# Substitutions in a nanobody against a pentatricopeptide repeat protein

The starting design is a nanobody modelled against a mostly helical patch of a pentatricopeptide repeat-containing protein from Pentapetalae.

Target sequence: MVEHGCTIDVSIYGALITGFCQNERLEEAQGLVHHMKERGMSPSEDIYNSLLDCCCKLGVYAEAVRLVDVMVENGLLPLLESYKLLVCGLYIEGSNEKAKAVFHGVLSCGYNYDEVAWKVLIDGLLKRDLVDECSELLDIMEEKGCQPNPQTYSLLIEGLERT

Starting nanobody: QVQLQESGGGLVQAGGSLRLSCAASGRISNIRAVGWFRQAPGKEREFVAAILWNGDDTNYADSVKGRFTISRDNAKNTVYLQMNSLKPEDTAVYYCAALSRIRPGRRSAYWGQGTQVTVSS

In silico complex, binder last:
């Protein structure tokens, strides 16, 4: 066993993985994550969020769902912007039950419910003309007791008018 | 279907008061919230106030807080907007709108036809 005088640390992996994600080089980022794990290191919340954002922007939604599941299992918080892209992408590809499952996860993360409604329902679904899908998710919010405030409903009214 | 009918608009001097009404009819059991919006000439429609249909929670635009009060009379299925200390800047067509439970192939938002409020200086 030969030591080369230095140890690759988590911050070096983080910088490289984030750099590849920012340049949409997902396979190279995933390769570095694999190497990192082989050496007994666990990716940070920032590394996972970089990968998740990259997957969502590239439309690799199966991997995005897997990353969300891993993050939640380990007590890490996926960014709300990534949840928006993932929910919308799953609906667009016709994976409605997966989109609803991901949204149930959003409501369990501790985000402010008005922020969730604005980001996922208004900025996500309504801007993409996914009106029936918006209705489904709003019903889920109400059933779980996560009802938005009246001003948020007024933003939904305006968003539905434009579609 | 939900139908909304506004009333109570008109001409008033600055500092005066008006009370707008929005009467709802049709499938009102599906309504989630009712809002008042306004549109002045040459401007985009803006939020004024909103109330939950089955609750007392209310919200107001900053420009009307302390001057306007939204309320609901459940027996009449009517939402009111009490407008006090009116300013010329409040001059607009006022619309009520209801968000209803969305069903496939159905509208989710219903609008009244609007009522003119004119505040002279």
């Amino acid at each position: 066993m030969v030591e080369h005088g230095c140890t690759i640390d988590v911050s070096i992996y983080g910088a490289l993985i984030t750099g590849f994600c920012q340049n949409e080089r997902l396979e190279e980022a995933q390769g570095l994550v694999h190497h990192m794990k082989e050496r007994g290191m666990s990716p940070s919340e920032d590394i996972y969020n970089s990968l998740l954002d990259c997957c969502c922007k590239l439309g690799v939604y199966a991997e995005a769902v897997r990353l969300v599941d891993v993050m939640v299992e380990n007590g890490l918080l996926p960014l709300l912007e990534s949840y928006k892209l993932l929910v919308c992408g799953l609906y667009i590809e016709g994976s409605n039950e997966k989109a609803k499952a991901v949204f149930h996860g959003v409501l369990s993360c501790g985000y402010n419910y008005d922020e969730v409604a604005w980001k996922v329902l208004i900025d996500g679904l309504l801007k993409r003309d996914l009106v029936d899908e918006c209705s489904e998710l709003l019903d889920i919010m109400e059933e779980k007791g996560c009802q938005p405030n009246p001003q948020t409903y007024s933003l939904l009214i305006e968003g539905l008018e434009r579609t | 279907q939900v139908q909304l009918q506004e009333s109570g608009g008109g001409l008033v001097q600055a500092g005066g008061s008006l009370r707008l009404s929005c009467a709802a009819s049709g499938r009102i059991s599906n309504i989630r919230a009712v809002g008042w919006f306004r549109q002045a000439p040459g401007k985009e429609r803006e939020f004024v106030a909103a109330i939950l249909w089955n609750g007392d929670d209310t919200n107001y635009a900053d420009s009307v807080k302390g001057r306007f009060t939204i309320s609901r009379d459940n027996a009449k299925n009517t939402v009111y907007l009490q407008m006090n200390s009116l300013k010329p800047e409040d001059t607009a067509v006022y619309y009520c709108a209801a968000l209803s439970r969305i069903r496939p192939g159905r509208r989710s938002a219903y609008w009244g036809q609007g009522t003119q409020v004119t505040v002279s200086s």

Residues are numbered sequentially along each chain, not by an antibody scheme. The nanobody's CDR2 covers target P150, while CDR3 and the framework lie along the helix bearing target Y153 and I157. Arginines in CDR1 and CDR3 meet acidic residues nearby.

Every structure and outcome here comes from computation, with nothing measured in a laboratory. Each trial makes substitutions in the incumbent, the best nanobody so far, and is compared with it.

## Trial 1: L52F + L99I + S108Y

L52 in CDR2 rests on target P150 and Y153. In CDR3, L99 contacts target Y153, L156 and I157, and S108 grazes target L160. What happens when all three change?

Predicted affinity falls sharply. The model finds no reliable pose, and the trial cannot apportion the loss among the substitutions.

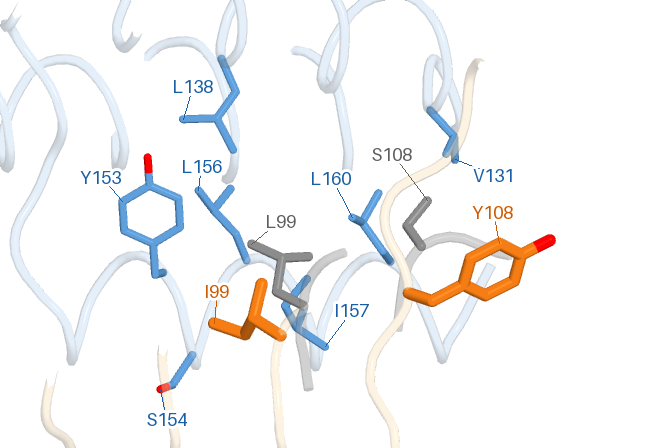
L99I and S108Y near target Y153, I157 and L160, with old side chains gray, new ones orange and target residues blue. Only one of the repeated predictions is pictured each time, with dashes for its possible hydrogen bonds; the text counts only contacts that most of the models share.

## Trial 2: L99M

L99 lies against target Y153, L156 and I157. How does methionine, another hydrophobic residue, fare there?

The result is a large predicted loss, with no dependable pose. Methionine is longer and more flexible than leucine, so it may fit this space poorly.

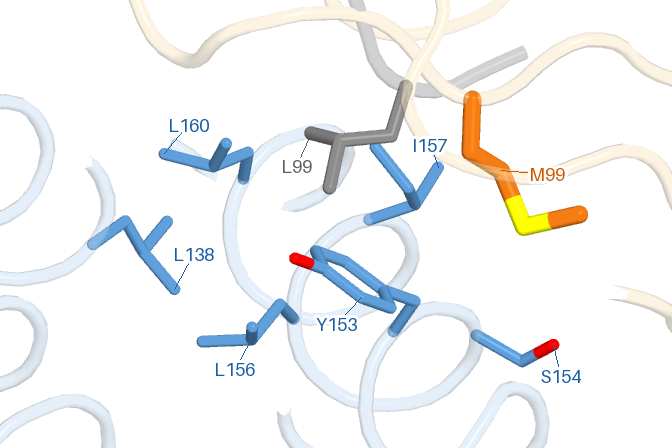
L99M beside target Y153, L156 and I157.

## Trial 3: A33V

A33 in CDR1 touches target Y153. What do two more methyl groups do?

The variant is predicted to bind more weakly. Valine keeps that contact and adds target P150, so the contacts do not explain the loss. Branching so close to the backbone may be awkward here.

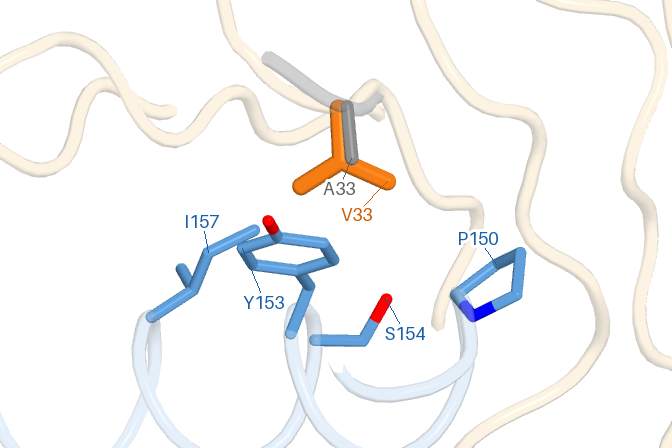
A33V near target P150 and Y153.

## Trial 4: L52F

L52 sits against the rings of target P150 and Y153. How does phenylalanine compare when introduced alone?

It is computed to be strongly unfavorable, leaving the pose uncertain. A rigid ring may be too bulky for this spot. L52F could by itself account for trial 1, though that does not clear its companions.

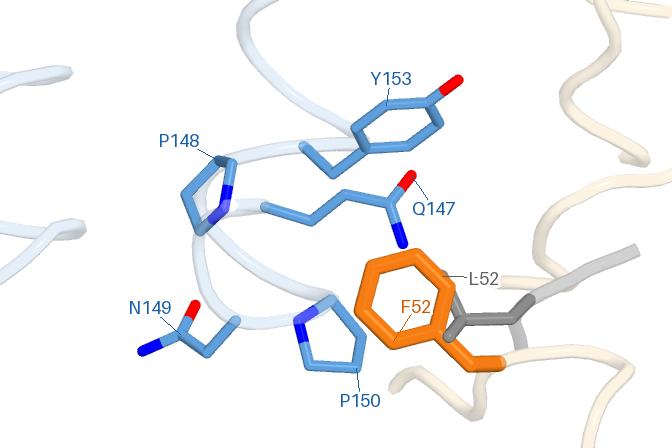
L52F near target Q147, P150 and Y153.

## Trial 5: N59L

N59 in CDR2 contacts target P150 and Q151 and hydrogen-bonds to the latter's backbone. What follows from a nonpolar residue of similar size?

Predicted affinity drops steeply, and no convincing complex emerges. Leucine's side chain cannot form that hydrogen bond, which plausibly helps position the starting design.

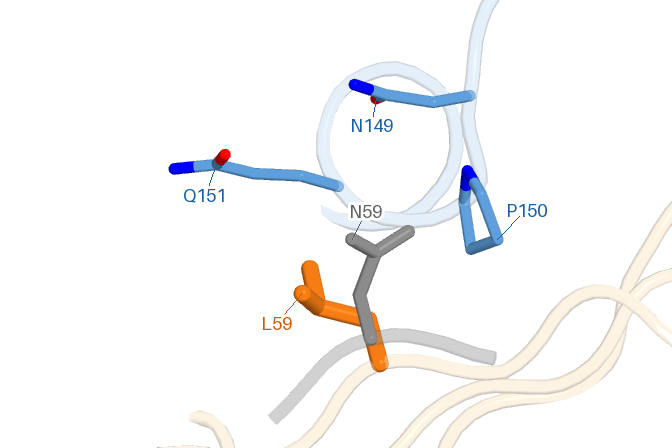
N59L beside target P150 and Q151.

## Trial 6: R101G

R101 in CDR3 forms a salt bridge with target D139. How does the design respond to glycine?

The substitution is predicted to be severely damaging, with no trustworthy pose. Glycine removes the positive charge and loosens the backbone, and either could matter.

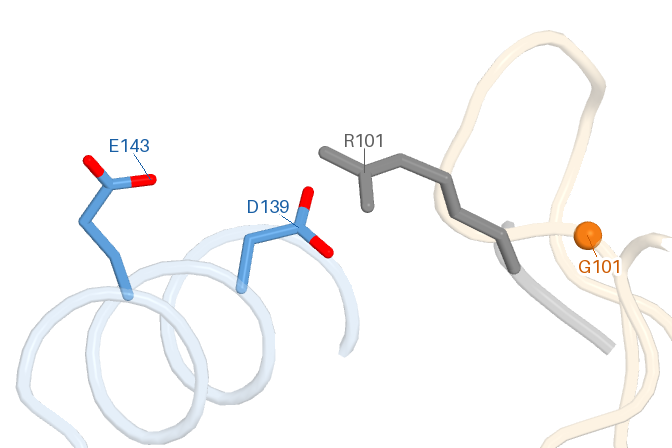
R101G near target D139 and E143.

## Trial 7: A97W + A98I + R101E

In CDR3, A97 contacts target I157, A98 only brushes it, and R101 pairs with target D139. What comes of two larger residues and a reversed charge?

A large predicted loss follows, and the model cannot place the nanobody reliably. Glutamate may repel target D139 and tryptophan may crowd the helix, but neither effect is isolated.

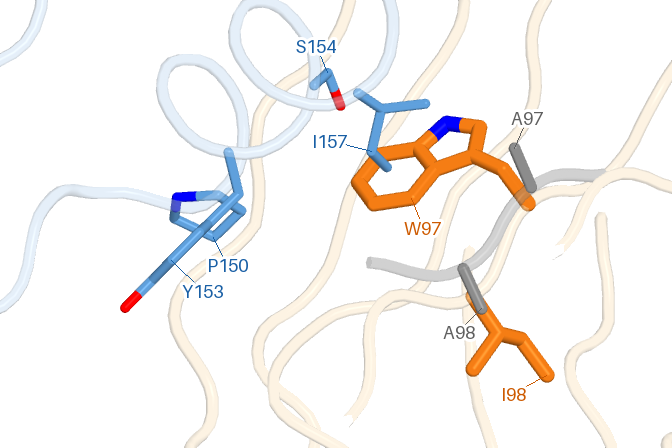
A97W and A98I near target Y153 and I157, overlaid on the earlier pose.

## Trial 8: I51W + L52F + I102A

I51 in CDR2 scarcely reaches target P150, while L52 contacts target P150 and Y153. I102 in CDR3 touches target S135 and L160, and its backbone hydrogen-bonds to that serine. How does this combination fare?

It is predicted to bind far more weakly, without a settled pose. Since L52F does that alone, little can be inferred about the other two substitutions.

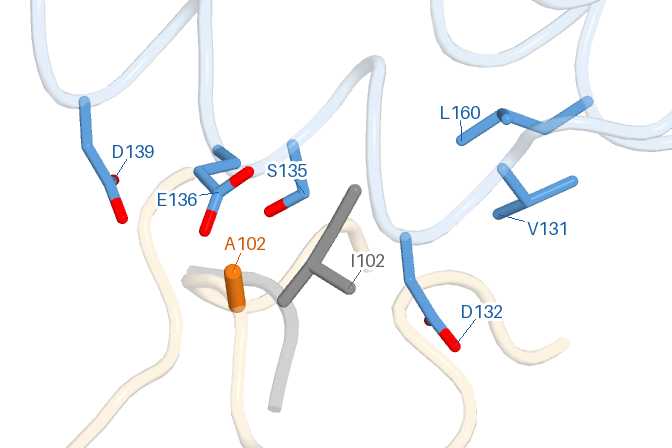
I102A near target S135 and L160.

## Trial 9: L99K + G105M + A109F

In CDR3, L99 meets target Y153, L156 and I157, G105 skims target D132, and A109 touches target I157. What do three longer side chains bring?

Predicted affinity falls heavily, and the pose becomes unreliable. Lysine would put a charge on a hydrophobic patch, one possible cause alongside crowding by the other two.

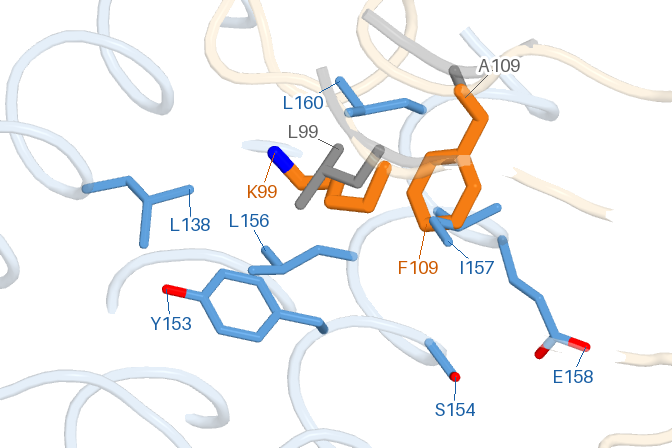
L99K and A109F near target Y153, L156 and I157, overlaid on the earlier pose.

## Trial 10: I51P

I51 makes only marginal contact with target P150. What does proline do here?

The change is computed to be highly unfavorable, yielding no credible pose. So faint a contact hardly explains this. Proline lacks a backbone NH and may distort the strand that supports the nanobody's L52.

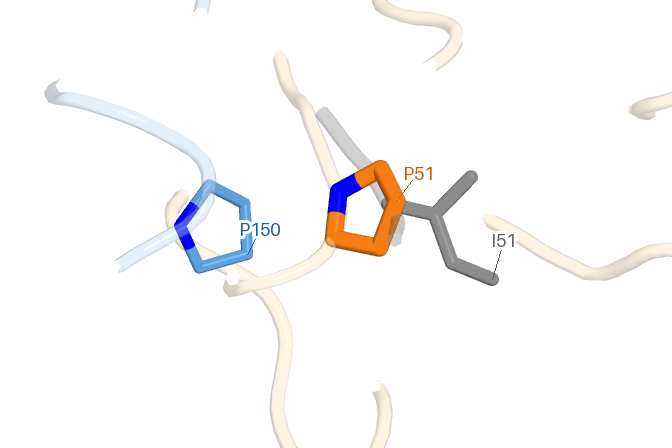
I51P near target P150, overlaid on the earlier pose.

## Trial 11: P104S

P104 in CDR3 lies just within reach of target D132. What is the effect of a small polar residue?

The predicted loss is large, and no clear pose remains. The contacts offer little explanation, but proline's rigidity may help hold CDR3 in shape.

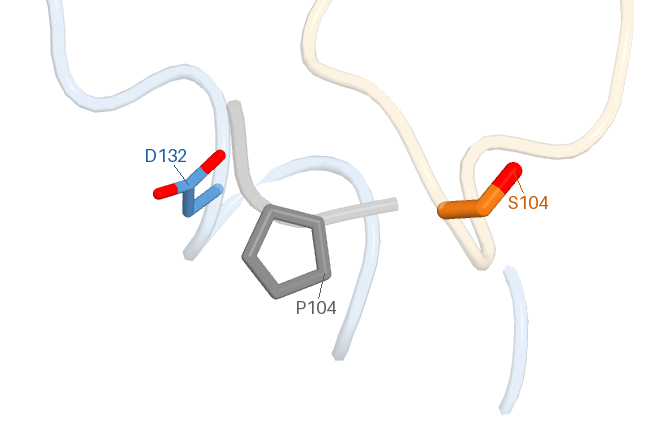
P104S near target D132, overlaid on the earlier pose.

## Trial 12: R32F + R101A + G105S

R32 in CDR1 and R101 form salt bridges with target E142 and D139, respectively, and G105 grazes target D132. How does this uncharged set compare?

It is predicted to be very damaging, with no firm placement on the target. Losing both salt bridges is a likely reason, although the separate contributions are unknown.

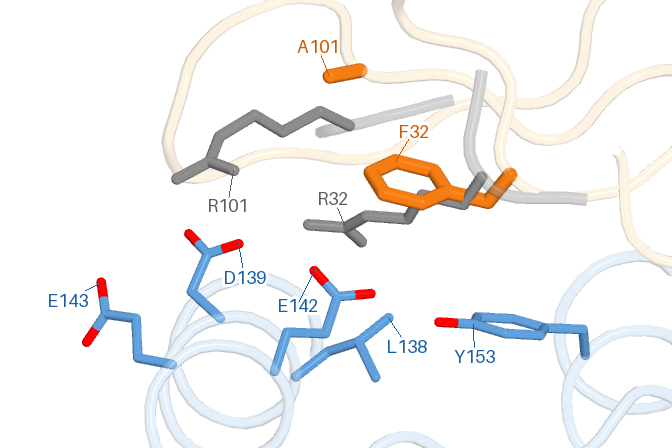
R32F and R101A near target D139 and E142.

## Trial 13: R107Y

R107 in CDR3 has no consistent contact with the target. What happens with tyrosine?

Predicted affinity rises, and this variant becomes the incumbent. Y107 lies against target S135, L138, D139 and E142 and hydrogen-bonds to both acidic residues. Meanwhile, the nanobody's I102 lets go of target S135 and L160. A ring tipped with a hydroxyl seems well suited to this mix of hydrophobic and acidic surface.

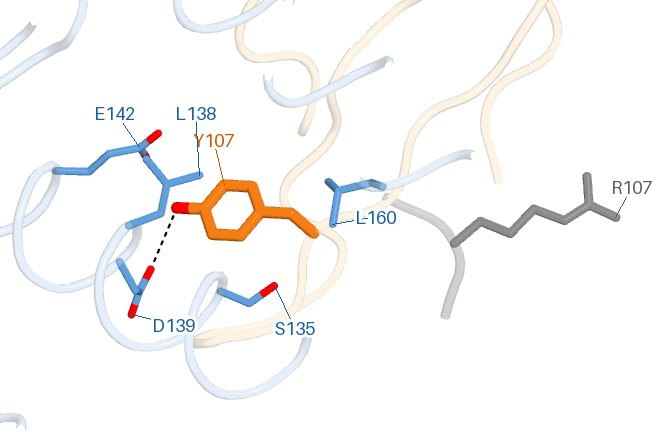
R107Y near target S135, L138, D139 and E142, with the old nanobody overlaid on the new pose.

## Trial 14: L99A

In the incumbent, L99 contacts target Y153 and I157. What does shortening it do?

The variant is predicted to bind more tightly, so the incumbent now carries R107Y + L99A. Alanine keeps both contacts, and the nanobody's L52 gains target Q147. Y107 picks up target Y153 and L156, while losing its hold on target D139 and its packing against target E142. The smaller residue may give the tyrosine room to settle toward the hydrophobic patch.

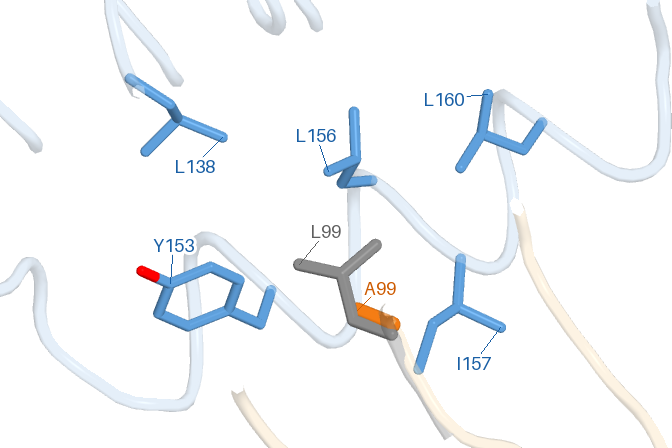
L99A beside target Y153, L156 and I157.

## Trial 15: S108E

S108 only skims target L160. What difference does a negative charge make?

The substitution is predicted to be tolerated, with essentially no change, and the incumbent stays. Glutamate remains just as peripheral, so its charge probably faces solvent.

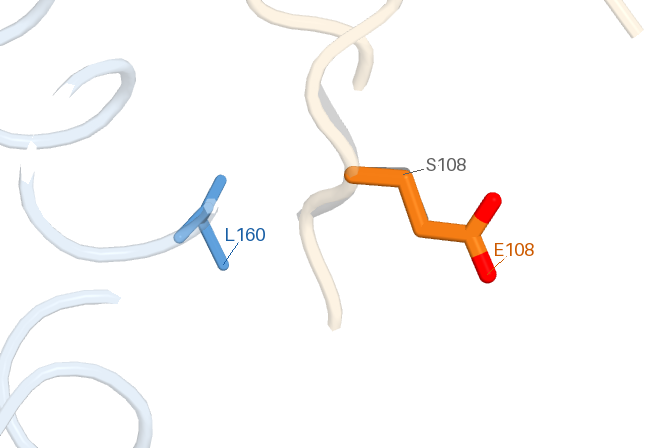
S108E near target L160.

## Trial 16: A50V

A50 in CDR2 touches target P150. How does valine fare at this position?

Predicted affinity holds about level, and A50V is not carried forward. Valine keeps target P150 and adds target S154. There appears to be room, but little reward for filling it.

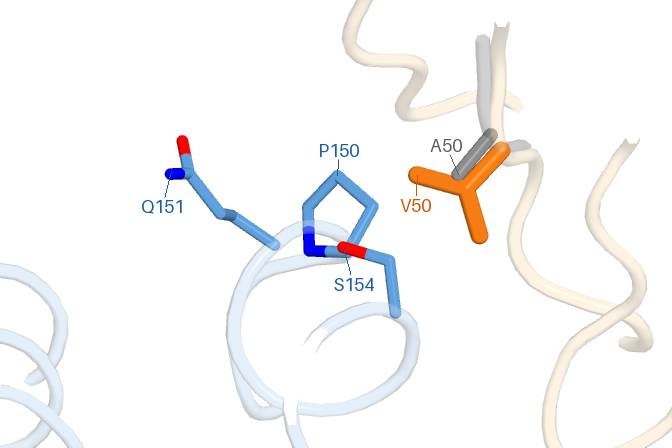
A50V beside target P150 and S154.

## Trial 17: R32Y + I51Y + R101Y

R32 now contacts target Y153 and forms a salt bridge with target E142. R101 pairs with target D139 and E142, and I51 brushes target P150. What do three tyrosines do?

They are computed to be deeply unfavorable, with no reliable pose. Tyrosine can hydrogen-bond to an acidic residue but cannot offset its charge, which may explain the loss. I51Y could also contribute.

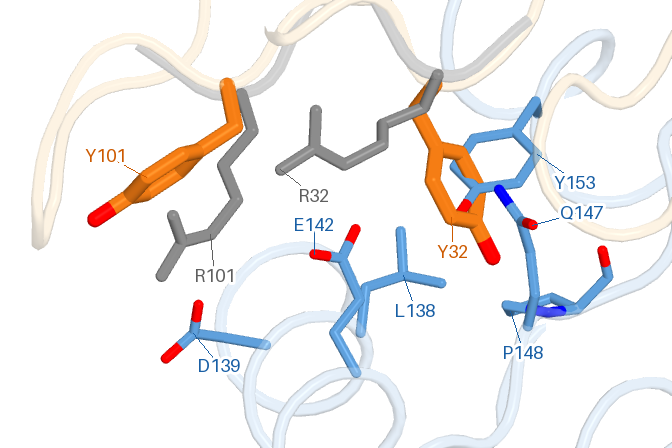
R32Y and R101Y near target D139, E142 and Y153, overlaid on the earlier pose.

## Trial 18: A33L + A99L + S108E

A33 touches target Y153, A99 contacts target Y153 and I157, and S108 grazes target L160. What results from two leucines and a glutamate?

The combination is predicted to be advantageous and becomes the incumbent. L33 spans target P150 and Y153, the restored L99 adds target L156, and E108 stays peripheral. Y107 trades target Y153 for D139, while the nanobody's F37 and A50 lose target S154 and P150, respectively.

No single substitution can take the credit. S108E was neutral alone, and leucine at 99 previously trailed alanine, so context probably matters. L33 reaches the same residues as the valine of trial 3, suggesting that its shape or its changed surroundings make the difference.

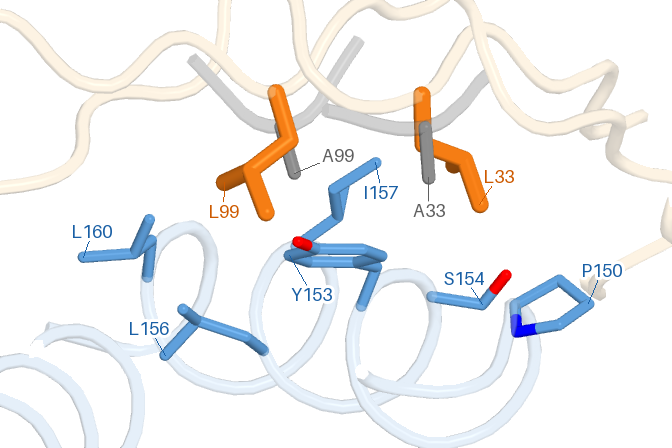
A99L and A33L near target P150, Y153, L156 and I157.

## The resulting design

The best design overall carries A33L + R107Y + S108E, with position 99 back to leucine. Its interface is modelled with confidence, and it is predicted to bind far more tightly than the start.

Final nanobody: QVQLQESGGGLVQAGGSLRLSCAASGRISNIRLVGWFRQAPGKEREFVAAILWNGDDTNYADSVKGRFTISRDNAKNTVYLQMNSLKPEDTAVYYCAALSRIRPGRYEAYWGQGTQVTVSS

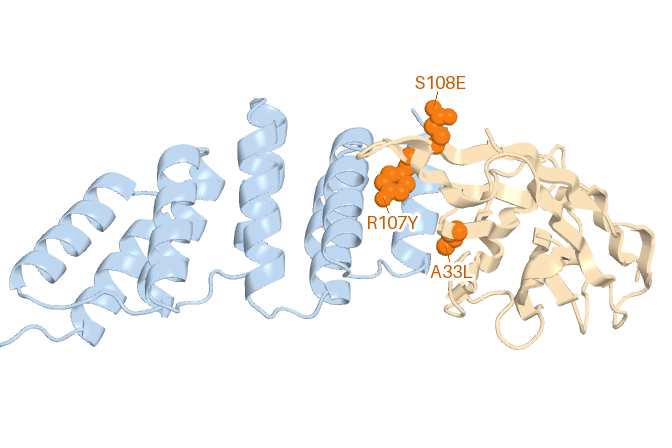
The final complex, with the target pale blue, the nanobody pale orange and side chains that differ from the start as orange spheres.

## What this target wants from a binder

The predictions favor well-fitted hydrophobic side chains over target P150, Y153, L156 and I157. Binder L33 and L52 cover the first two, and position 99 takes leucine or alanine, depending on its neighbors. Binder F37, A97, A109 and W111 surround target I157, with W111 also hydrogen-bonding to target E161.

At target D139 and E142, the predictions favor positive partners, supplied by binder R101 and R32. They also favor tyrosine at binder 107, which both packs against target L138 and L156 and hydrogen-bonds to target E142.

They argue against removing R101, and against methionine at 99, phenylalanine at 52, valine at 33 and leucine at 59, each tested alone in the starting design. Binder I51 and P104 hardly touch the target, yet I51P and P104S bring large predicted losses, so substitutions that may disturb the backbone are best avoided too.